# Mutating an antibody Fv against isomaltosyltransferase

A tryptophan on a surface loop was the landmark of this site on isomaltosyltransferase (ctsY) from Sporosarcina globispora, and the starting antibody Fv gathered its heavy-chain loops around that ring. All structures and binding effects described here were computed, not measured.

Target sequence: VEYEAEFGVQSGVSTNTNHAGYTGTGFVDGFETLGDNVAFDVSVKAAGTYTMKVRYSSGAGNGSRAIYVNNTKVTDLALPQTTSWDTWGTATFSVSLSTGLNTVKVSYDGTSSLGINFDNIAIV

Starting Fv: VH: QVQLQESGPGLVKPSETLSLTCTVSGFSISSYYVHWVRQAPGKGLEWLGVIWSSGRTDYNTPFTSRLTISVDTSKNQFSLKLSSVTAADTAVYYCAREWYGYSYGPFDYWGQGTLVTVSS VL: EIVLTQSPDFQSVTPKEKVTITCRASQSIGSNIHWYQQKPDQSPKLLIKRASKSISGIPSRFSGSGSGTDFTLTINSLEAEDAATYYCHQSYKWPLTFGQGTKLEIK

Modelled complex:
């Protein structure tokens, strides 16, 4: 299931369309202040380990974003440099989710780096 | 302290190559982009171009055949070369930093600028 | 190329008055407009980003509004130190472009 960043709950960030190749109606940029994030309500039928995929662009260099599940930080996700801001990468990691509703955040916190353009997440 | 400082010859002869350096400090050049902008005396601002971390450059259309922007990351220096100059290239040349967190975005810090006069 | 047209080119203004400067884009650019102040013999200074977002250290009398093609910079109570040239700048699409500038003078 894909969750478009522009339809997540945005805090301190904004939707933009000034680069090509995003899915849906845009992407999110403007991660510049600690705590800036996009949040998603992710519902799963069974507790377990899921694969989370983050689609992003990081044209300035190797970036990173913190991932929170239910207000607990679960990783600092590496977002390797993309060839350009119009080129999109996918970062993949395992995430533990509880039965039912989980709040998943892609956040800029004290260990995060660089500006990135955030397109979507997928839980599989 | 974020700082950008342009340097280079203030006088260049017609048909020769204008060559400038922008030395930066207070931020990592792997994390931000530095653009070049110029301003002819009494005129407005004109964007010249940028070099991306991949080594790709984006140049404003009138300059695509004459402009070279490069970076030396070990020296925290950006360079601009503009070939075949004419009097129309007389301007104050600025380097400017693109605001953190954006791909194309605003320019939050600017150098003081350096005037280059093209005259025989 | 996206053309930015500012209005007016020049305005003589009295301190404490409200001043508005407009910028019109030749196509929709969302909120990808930024405003700069440039005083004589100085480099430009960022005042407003993304149409309406404030910049730390910039007096609150400066504000921006608009989206799409029509944007406004407002100075709510002009001070003598605000005499300068003001530029809008779009970051929506290559090549990046600036408006032609609006010069404000006191009196």
């Amino acid at each position: 299931v894909e969750y478009e960043a522009e339809f997540g709950v945005q805090s301190g960030v904004s939707t933009n369309t000034n680069h090509a190749g995003y899915t849906g109606t845009g992407f999110v940029d403007g991660f510049e202040t600690l705590g800036d994030n996009v949040a998603f309500d992710v519902s799963v039928k069974a507790a377990g380990t899921y694969t989370m995929k983050v689609r992003y662009s990081s044209g300035a260099g190797n970036g990173s974003r913190a991932i929170y599940v239910n207000n607990t930080k679960v990783t600092d996700l590496a977002l390797p440099q993309t060839t350009s801001w119009d080129t999109w990468g996918t970062a993949t990691f395992s995430v533990s989710l509880s039965t039912g509703l989980n709040t998943v955040k892609v956040s800029y916190d004290g260990t995060s780096s660089l500006g990135i353009n955030f397109d979507n997440i997928a839980i599989v | 302290q974020v700082q950008l400082q342009e340097s280079g010859p203030g006088l260049v002869k017609p048909s020769e190559t204008l060559s400038l350096t922008c030395t930066v400090s207070g931020f990592s050049i792997s994390s931000y982009y530095v653009h070049w902008v110029r301003q002819a005396p009494g005129k407005g601002l004109e964007w010249l171009g940028v070099i991306w971390s991949s080594g790709r450059t984006d140049y404003n259309t009138p300059f695509t055949s004459r402009l070279t922007i490069s970076v030396d990351t070990s020296k925290n220096q950006f360079s601009l070369k503009l070939s075949s100059v004419t009097a129309a290239d007389t301007a104050v040349y600025y380097c400017a930093r693109e605001w953190y967190g954006y791909s194309y975005g605003p320019f939050d810090y600017w150098g003081q600028g350096t005037l280059v006069t093209v005259s025989s | 190329e996206i053309v930015l047209t500012q209005s007016p080119d020049f305005q003589s203004v009295t301190p404490k008055e409200k001043v508005t400067i407009t910028c019109r884009a030749s196509q929709s650019i969302g909120s990808n407009i930024h405003w700069y102040q440039q005083k004589p013999d100085q480099s430009p200074k960022l005042l407003i980003k993304r149409a309406s977002k404030s910049i730390s250290g910039i007096p609150s009398r400066f504000s921006g509004s608009g989206s799409g093609t029509d944007f406004t910079l407002t100075i709510n109570s002009l001070e003598a130190e605000d005499a300068a040239t003001y530029y809008c700048h779009q970051s929506y699409k290559w090549p990046l472009t600036f408006g032609q500038g609006t010069k404000l003078e006191i009196k």

Numbering runs sequentially along each chain rather than following an antibody scheme. Binder residues are marked heavy or light; the others belong to the target.

At the outset, heavy Tyr33, heavy Trp52 and heavy Ser103 lay against target Trp85. The aromatic residues of CDR-H3 reached target Glu32, Tyr108 and Leu114, while the light chain met a polar stretch around target Asn16 and Asn18. Each trial was compared with the baseline, the best design up to that point.

## Trial 1: heavy Ser103→Thr, light Lys53→Gln

Heavy Ser103→Thr with light Lys53→Gln left predicted binding about the same, and neither was kept. The threonine stayed against target Trp85 and hydrogen-bonded to His19 through its backbone, but lost the serine's bond to Asn117. Light Lys53 had only grazed target Ser14, so there was little contact to lose.

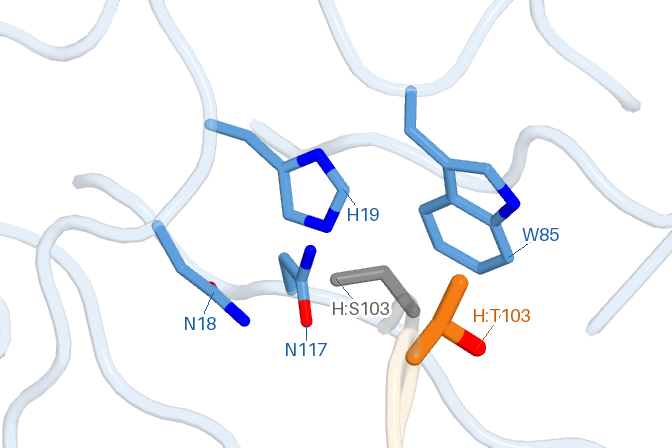
Heavy Ser103→Thr, with the old side chain in gray, the new one in orange, and target Asn18, His19, Trp85 and Asn117 in blue. Throughout, dashed lines are the polar contacts of just the one model drawn; only those that persist from model to model count as bonds in the text.

## Trial 2: heavy Tyr102→Gly, heavy Ser103→His, light Asn32→Gln

With heavy Tyr102→Gly, heavy Ser103→His and light Asn32→Gln, predicted binding was far weaker, and the baseline stood. The complex could not be placed reliably. Glycine removed a ring that had covered target Asp29 and Gly30 and a hydrogen bond to Glu32, while histidine may have crowded the space by His19 and Trp85. No single mutation could be blamed.

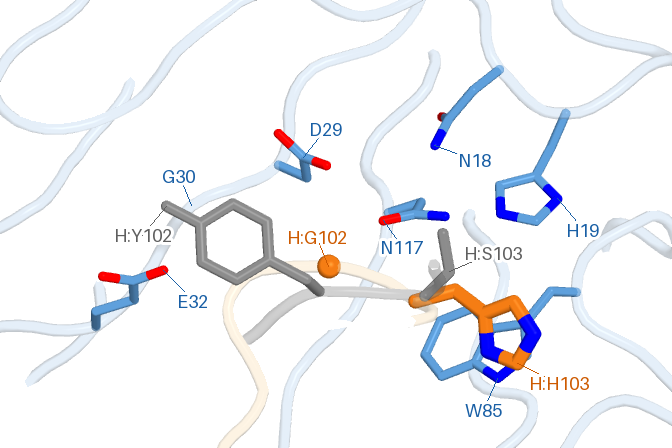
Heavy Ser103→His and heavy Tyr102→Gly with target His19, Asp29, Gly30, Glu32 and Trp85.

## Trial 3: heavy Trp99→Arg, light Tyr92→Thr

Heavy Trp99→Arg and light Tyr92→Thr were expected to reduce affinity and were dropped. Heavy Trp99 had rested on target Glu32 and hydrogen-bonded to it, and light Tyr92 had lain against Asn18. Arginine can pair with glutamate, but no dependable pose emerged to show that. Lost aromatic surface was a plausible cost.

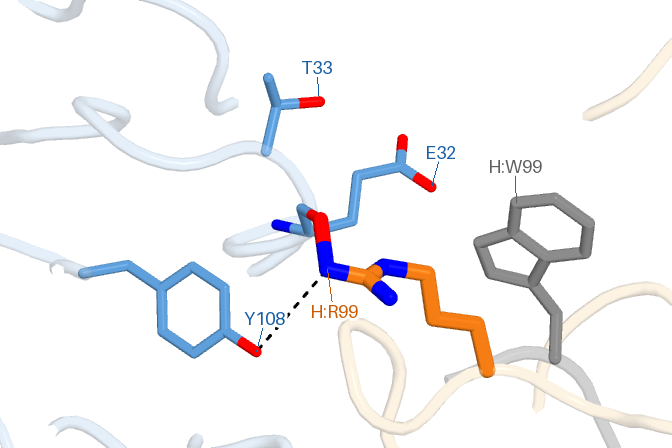
Heavy Trp99→Arg beside target Glu32, Thr33 and Tyr108.

## Trial 4: heavy Ser30→Thr, heavy Ser53→Thr, light Lys53→Gln

Heavy Ser30→Thr, heavy Ser53→Thr and light Lys53→Gln greatly improved the modelled interface and entered the baseline. Heavy Thr53 kept the hydrogen bond to the backbone of target Ala60 and added a main-chain pairing with it, perhaps because a β-branched residue steadied CDR-H2. Heavy Thr30 still only brushed target Leu114, and light Gln53 made no lasting contact.

Elsewhere, heavy Ser103 gained a hydrogen bond to target Trp85 and lost its bond to Asn117, while the salt bridge from light Lys49 to target Glu32 disappeared. The gain could be credited only to the set.

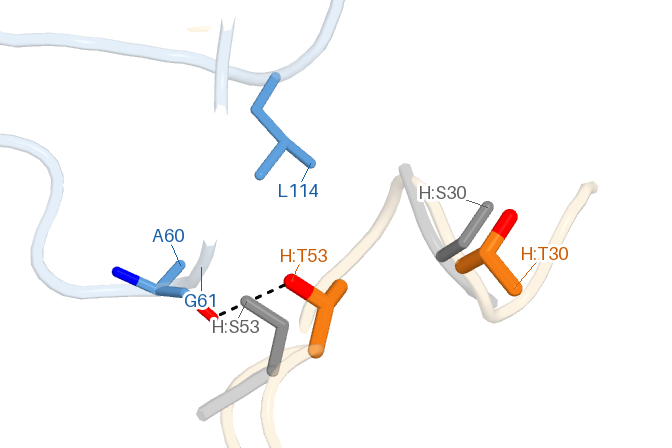
Heavy Ser53→Thr and heavy Ser30→Thr near target Ala60, Gly61 and Leu114, with the old binder laid onto the new pose.

## Trial 5: light Asn32→Asp, light Ile33→Leu

Light Asn32→Asp with light Ile33→Leu weakened predicted binding, so the baseline remained. The aspartate preserved the hydrogen bond to target Asn16 but no longer leaned on Asn18, and heavy Tyr104 lost its backbone bonds to Asn18 and His19. Light position 33 had no steady contact before or after. A looser fit to this polar loop may explain the decline.

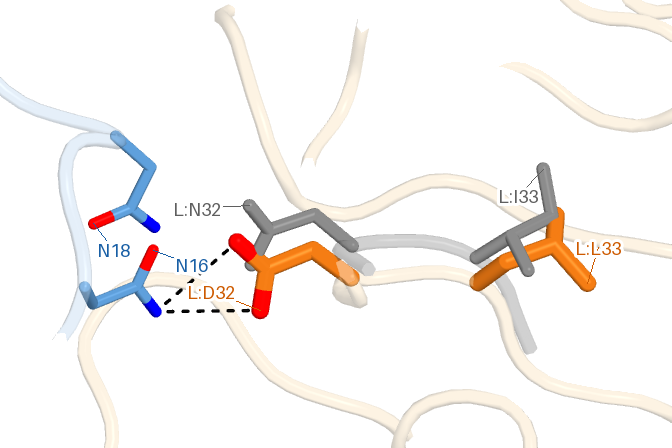
Light Asn32→Asp and light Ile33→Leu with target Asn16 and Asn18.

## Trial 6: heavy Glu98→Gln, light Asn32→Asp, light Ile33→Leu

Heavy Glu98→Gln, combined with light Asn32→Asp and light Ile33→Leu, was expected to enhance affinity, and all three were carried forward. Only heavy Gln98 distinguished this design from trial 5, yet neither it nor the glutamate held a target contact. Removing a negative charge may have suited a site bearing Asp29 and Glu32, or helped CDR-H3 settle. Light Lys49 regained its salt bridge to target Glu32, and heavy Ser103 nestled against His19 again.

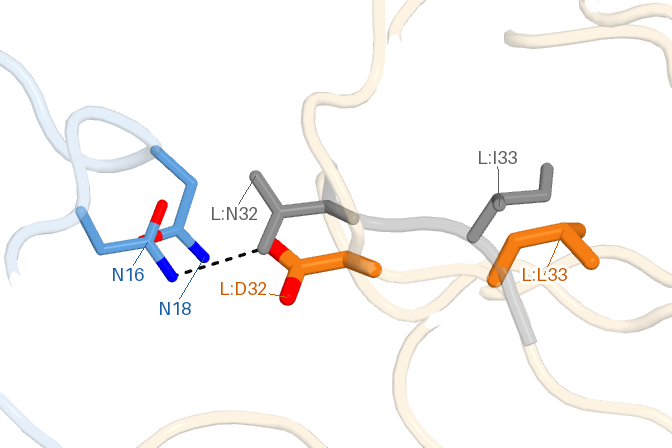
Light Asn32→Asp and light Ile33→Leu beside target Asn16 and Asn18.

## Trial 7: light Lys93→Ser

Light Lys93→Ser made no appreciable difference to predicted affinity and was not retained. Neither side chain engaged the target steadily. The salt bridge from light Lys49 to target Glu32 vanished again, which suggested that it contributed little.

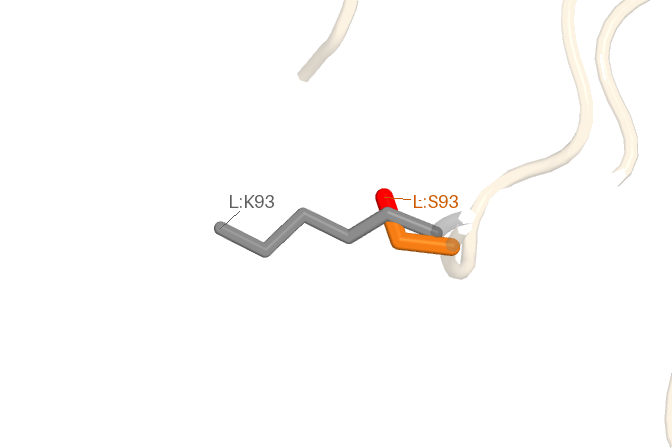
Light Lys93→Ser, with no target residue near enough to be drawn.

## Trial 8: heavy Arg56→Gln, light Lys93→Arg

After heavy Arg56→Gln and light Lys93→Arg, the modelled interface deteriorated sharply, and both were discarded. The new pose was too uncertain to read. Heavy Arg56 had hydrogen-bonded to the backbone of target Gly59, whereas light Lys93 had no regular partner, making the heavy mutation the likelier cause.

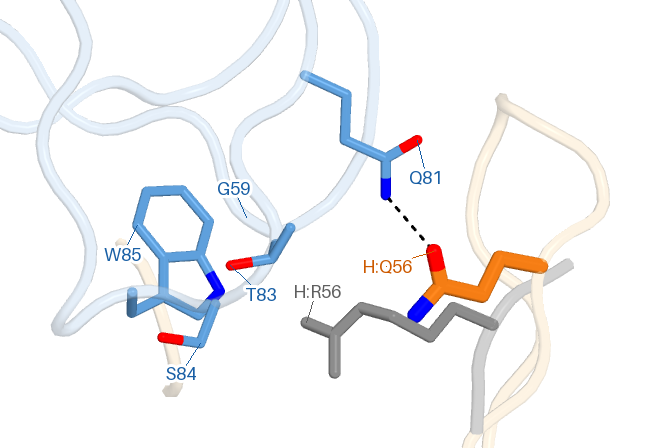
Heavy Arg56→Gln with target Gly59, Gln81, Thr83, Ser84 and Trp85.

## Trial 9: heavy Arg56→Gln

Heavy Arg56→Gln alone made predicted binding far weaker, leaving the baseline unchanged. The shorter side chain bonded to target Gln81 in place of Gly59. Meanwhile heavy Trp52 came off target Trp85, heavy Ser54 lost a hydrogen bond to Ala60, and heavy Tyr100 lost its bond to Tyr108. The Fv seemed to have shifted, and new contacts, such as heavy Tyr33 with the backbone of Gly115, did not compensate.

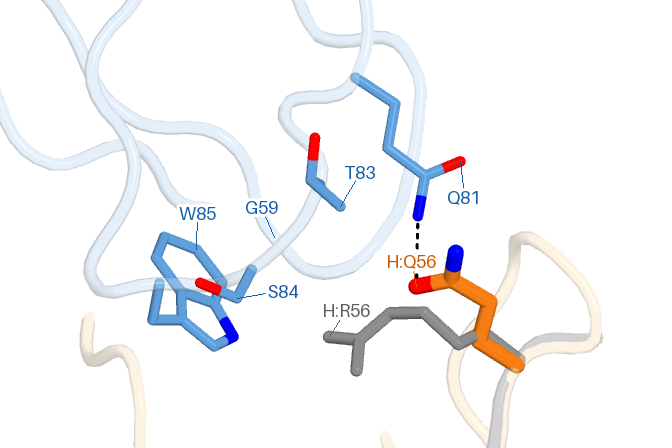
Heavy Arg56→Gln among target Gly59, Gln81, Thr83 and Trp85.

## Trial 10: heavy Arg56→Gln, light Asp32→Glu, light Trp94→Arg

Together, heavy Arg56→Gln, light Asp32→Glu and light Trp94→Arg strengthened predicted binding and gave a new baseline. Heavy Gln56 now bonded to target Gln81 and the backbone of Thr83, and the Trp85, Ala60 and Tyr108 contacts survived. Light Glu32 kept the bond to target Asn16, though it sat near the like charge of Asp29. Light Arg94, like the tryptophan before it, had no steady target contact. The light mutations evidently offset the glutamine's cost, but their contacts did not explain how.

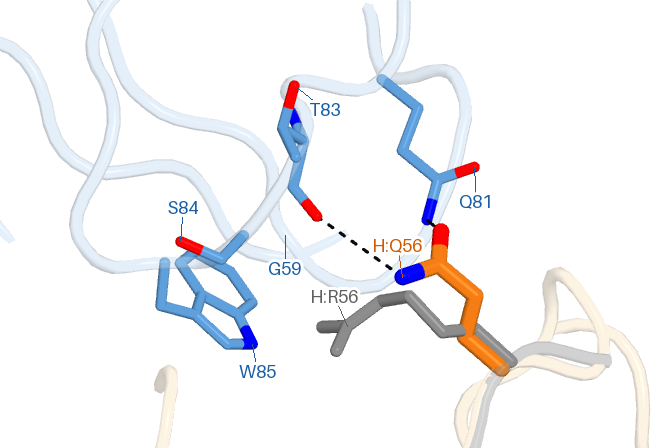
Heavy Arg56→Gln near target Gly59, Gln81, Thr83 and Trp85.

## Trial 11: heavy Gln56→Arg, light Glu32→His, light Lys93→Ser

Heavy Gln56→Arg, light Glu32→His and light Lys93→Ser were expected to reduce affinity, and none was adopted. The arginine returned to the backbone of target Gly59, giving up Gln81 and Thr83. Light His32 still bonded to target Asn16, and light Ser93 stayed unengaged. Removing the like charge near target Asp29 was thus not enough to favor this combination.

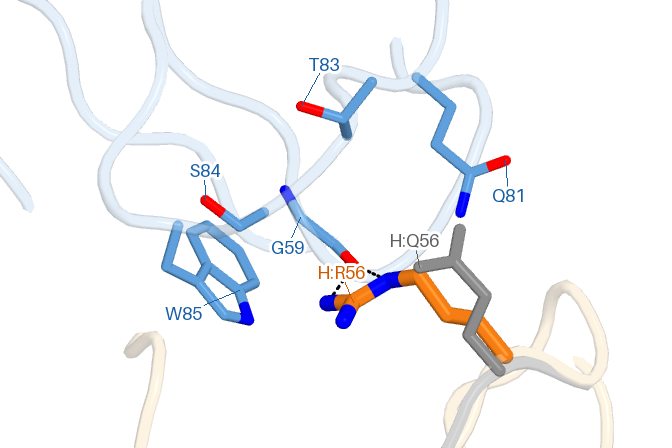
Heavy Gln56→Arg with target Gly59, Gln81 and Thr83.

## Trial 12: heavy Ser54→Thr, light Glu32→Asp, light Lys93→Arg

With heavy Ser54→Thr, light Glu32→Asp and light Lys93→Arg, the modelled interface deteriorated, and the baseline held. Heavy Thr54 kept the bond to target Gln81 but lost the serine's hydrogen bonds to the Ala60 backbone, possibly because its methyl group prevented a close approach. Light Asp32 retained its bond to target Asn16, and light Arg93 merely skimmed Asn18. The return of the light Lys49 salt bridge did not rescue the design.

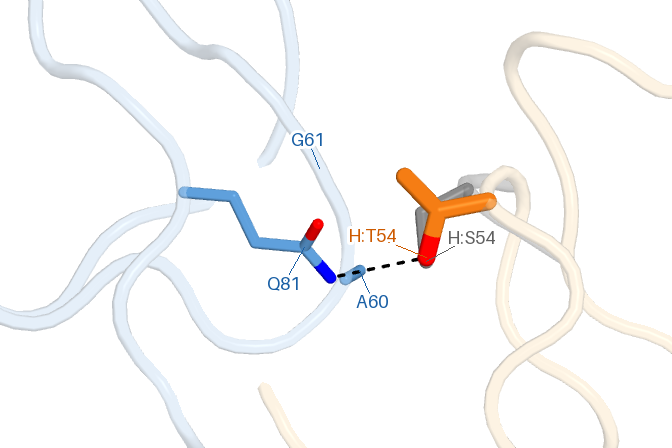
Heavy Ser54→Thr beside target Ala60, Gly61 and Gln81.

## Trial 13: heavy Thr53→Phe, heavy Ser103→Tyr

Heavy Thr53→Phe and heavy Ser103→Tyr greatly weakened predicted binding and were rejected. No trustworthy pose was found. Both small residues had fitted closely, heavy Thr53 at the backbone of target Ala60 and heavy Ser103 against His19 and Trp85. One or both positions probably lacked room for a ring.

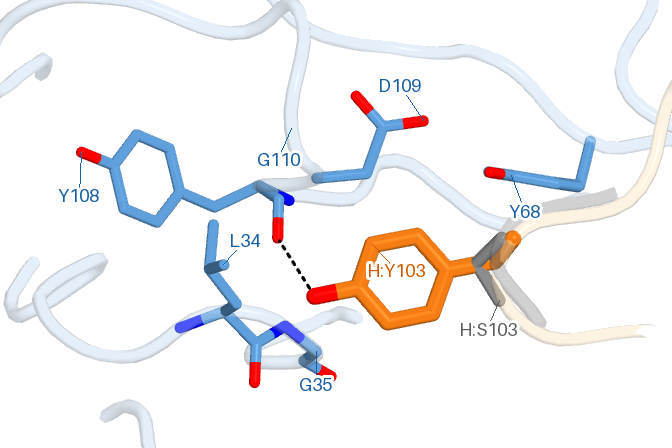
Heavy Ser103→Tyr with target Leu34, Tyr68, Tyr108 and Asp109, with the old binder laid onto the new pose.

## Trial 14: light Lys93→Arg

Light Lys93→Arg left predicted affinity essentially unchanged and was not kept. The arginine made only glancing contact with target Thr17 and Asn18. Its neutrality here suggested that the loss in trial 12 came from the other mutations.

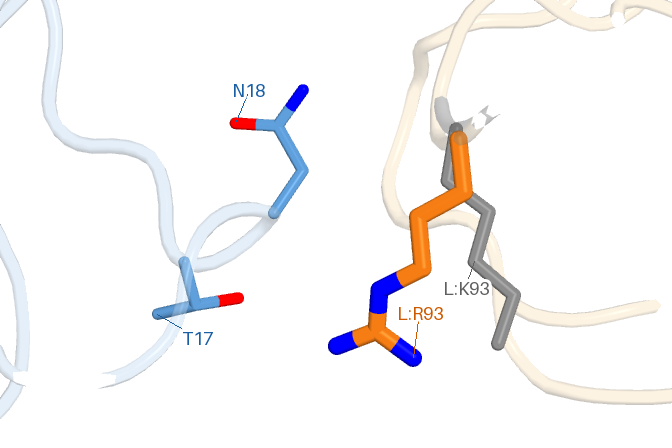
Light Lys93→Arg near target Thr17 and Asn18.

## Trial 15: heavy Gln56→Arg, light Glu32→Asp, light Lys93→Ser

Heavy Gln56→Arg, light Glu32→Asp and light Lys93→Ser gave about the same predicted binding, so the baseline stayed. Heavy Arg56 bonded to the backbone of target Gly59 and lay against Ser84, while light Asp32 held Asn16.

This design differed from trial 11 only at light position 32, favoring aspartate over histidine there. It differed from trial 7 only by light Arg94, yet matched a better baseline, which pointed to an indirect benefit from that residue.

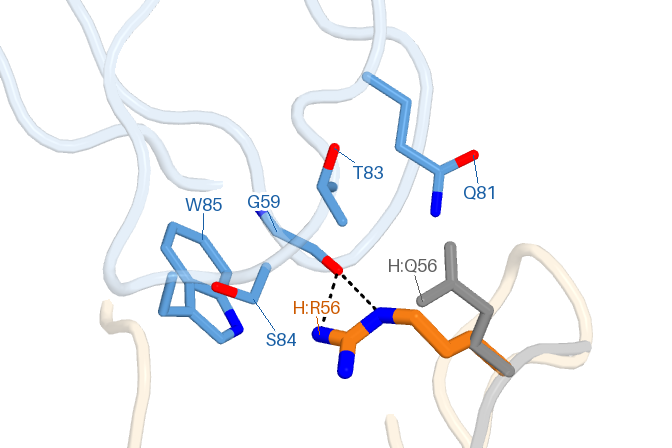
Heavy Gln56→Arg among target Gly59, Gln81, Thr83 and Ser84.

## The resulting design and what the target wants

The best design was that of trial 10, with predicted binding far stronger than at the start. Its heavy chain carried Ser30→Thr, Ser53→Thr, Arg56→Gln and Glu98→Gln, and its light chain carried Asn32→Glu, Ile33→Leu, Lys53→Gln and Trp94→Arg.

Final Fv: VH: QVQLQESGPGLVKPSETLSLTCTVSGFSITSYYVHWVRQAPGKGLEWLGVIWTSGQTDYNTPFTSRLTISVDTSKNQFSLKLSSVTAADTAVYYCARQWYGYSYGPFDYWGQGTLVTVSS VL: EIVLTQSPDFQSVTPKEKVTITCRASQSIGSELHWYQQKPDQSPKLLIKRASQSISGIPSRFSGSGSGTDFTLTINSLEAEDAATYYCHQSYKRPLTFGQGTKLEIK

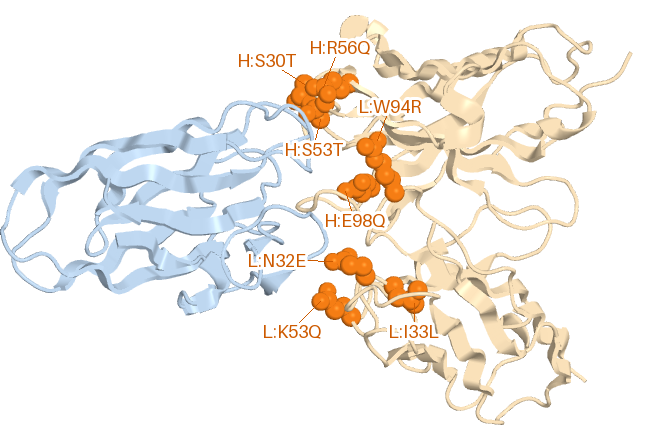
The whole final complex, with the target in pale blue, the binder in pale orange and the side chains that differ from the start as orange spheres.

The predictions favored small hydroxyl residues where the fit was close: heavy Thr53 and heavy Ser54 along the backbone of target Ala60, and serine or threonine at heavy 103 by His19 and Trp85. Aromatics supplied the surrounding surface, with heavy Tyr33 on Ala60, heavy Trp52 on Trp85, heavy Tyr100 on Tyr108 and Leu114, heavy Trp99 and heavy Tyr102 at target Glu32, and light Tyr92 on Asn18.

Away from direct contact, the models preferred glutamine at heavy 98 and apparently arginine at light 94. In that setting, either acidic residue at light 32 could serve target Asn16, and light 93 mattered little. Arginine suited heavy 56 in several backgrounds, whereas glutamine was favored only with its light-chain partners. The predictions argued against putting rings at heavy 53 and 103, branching heavy 54 or stripping aromatics from CDR-H3, although each of those warnings rested on combined mutations.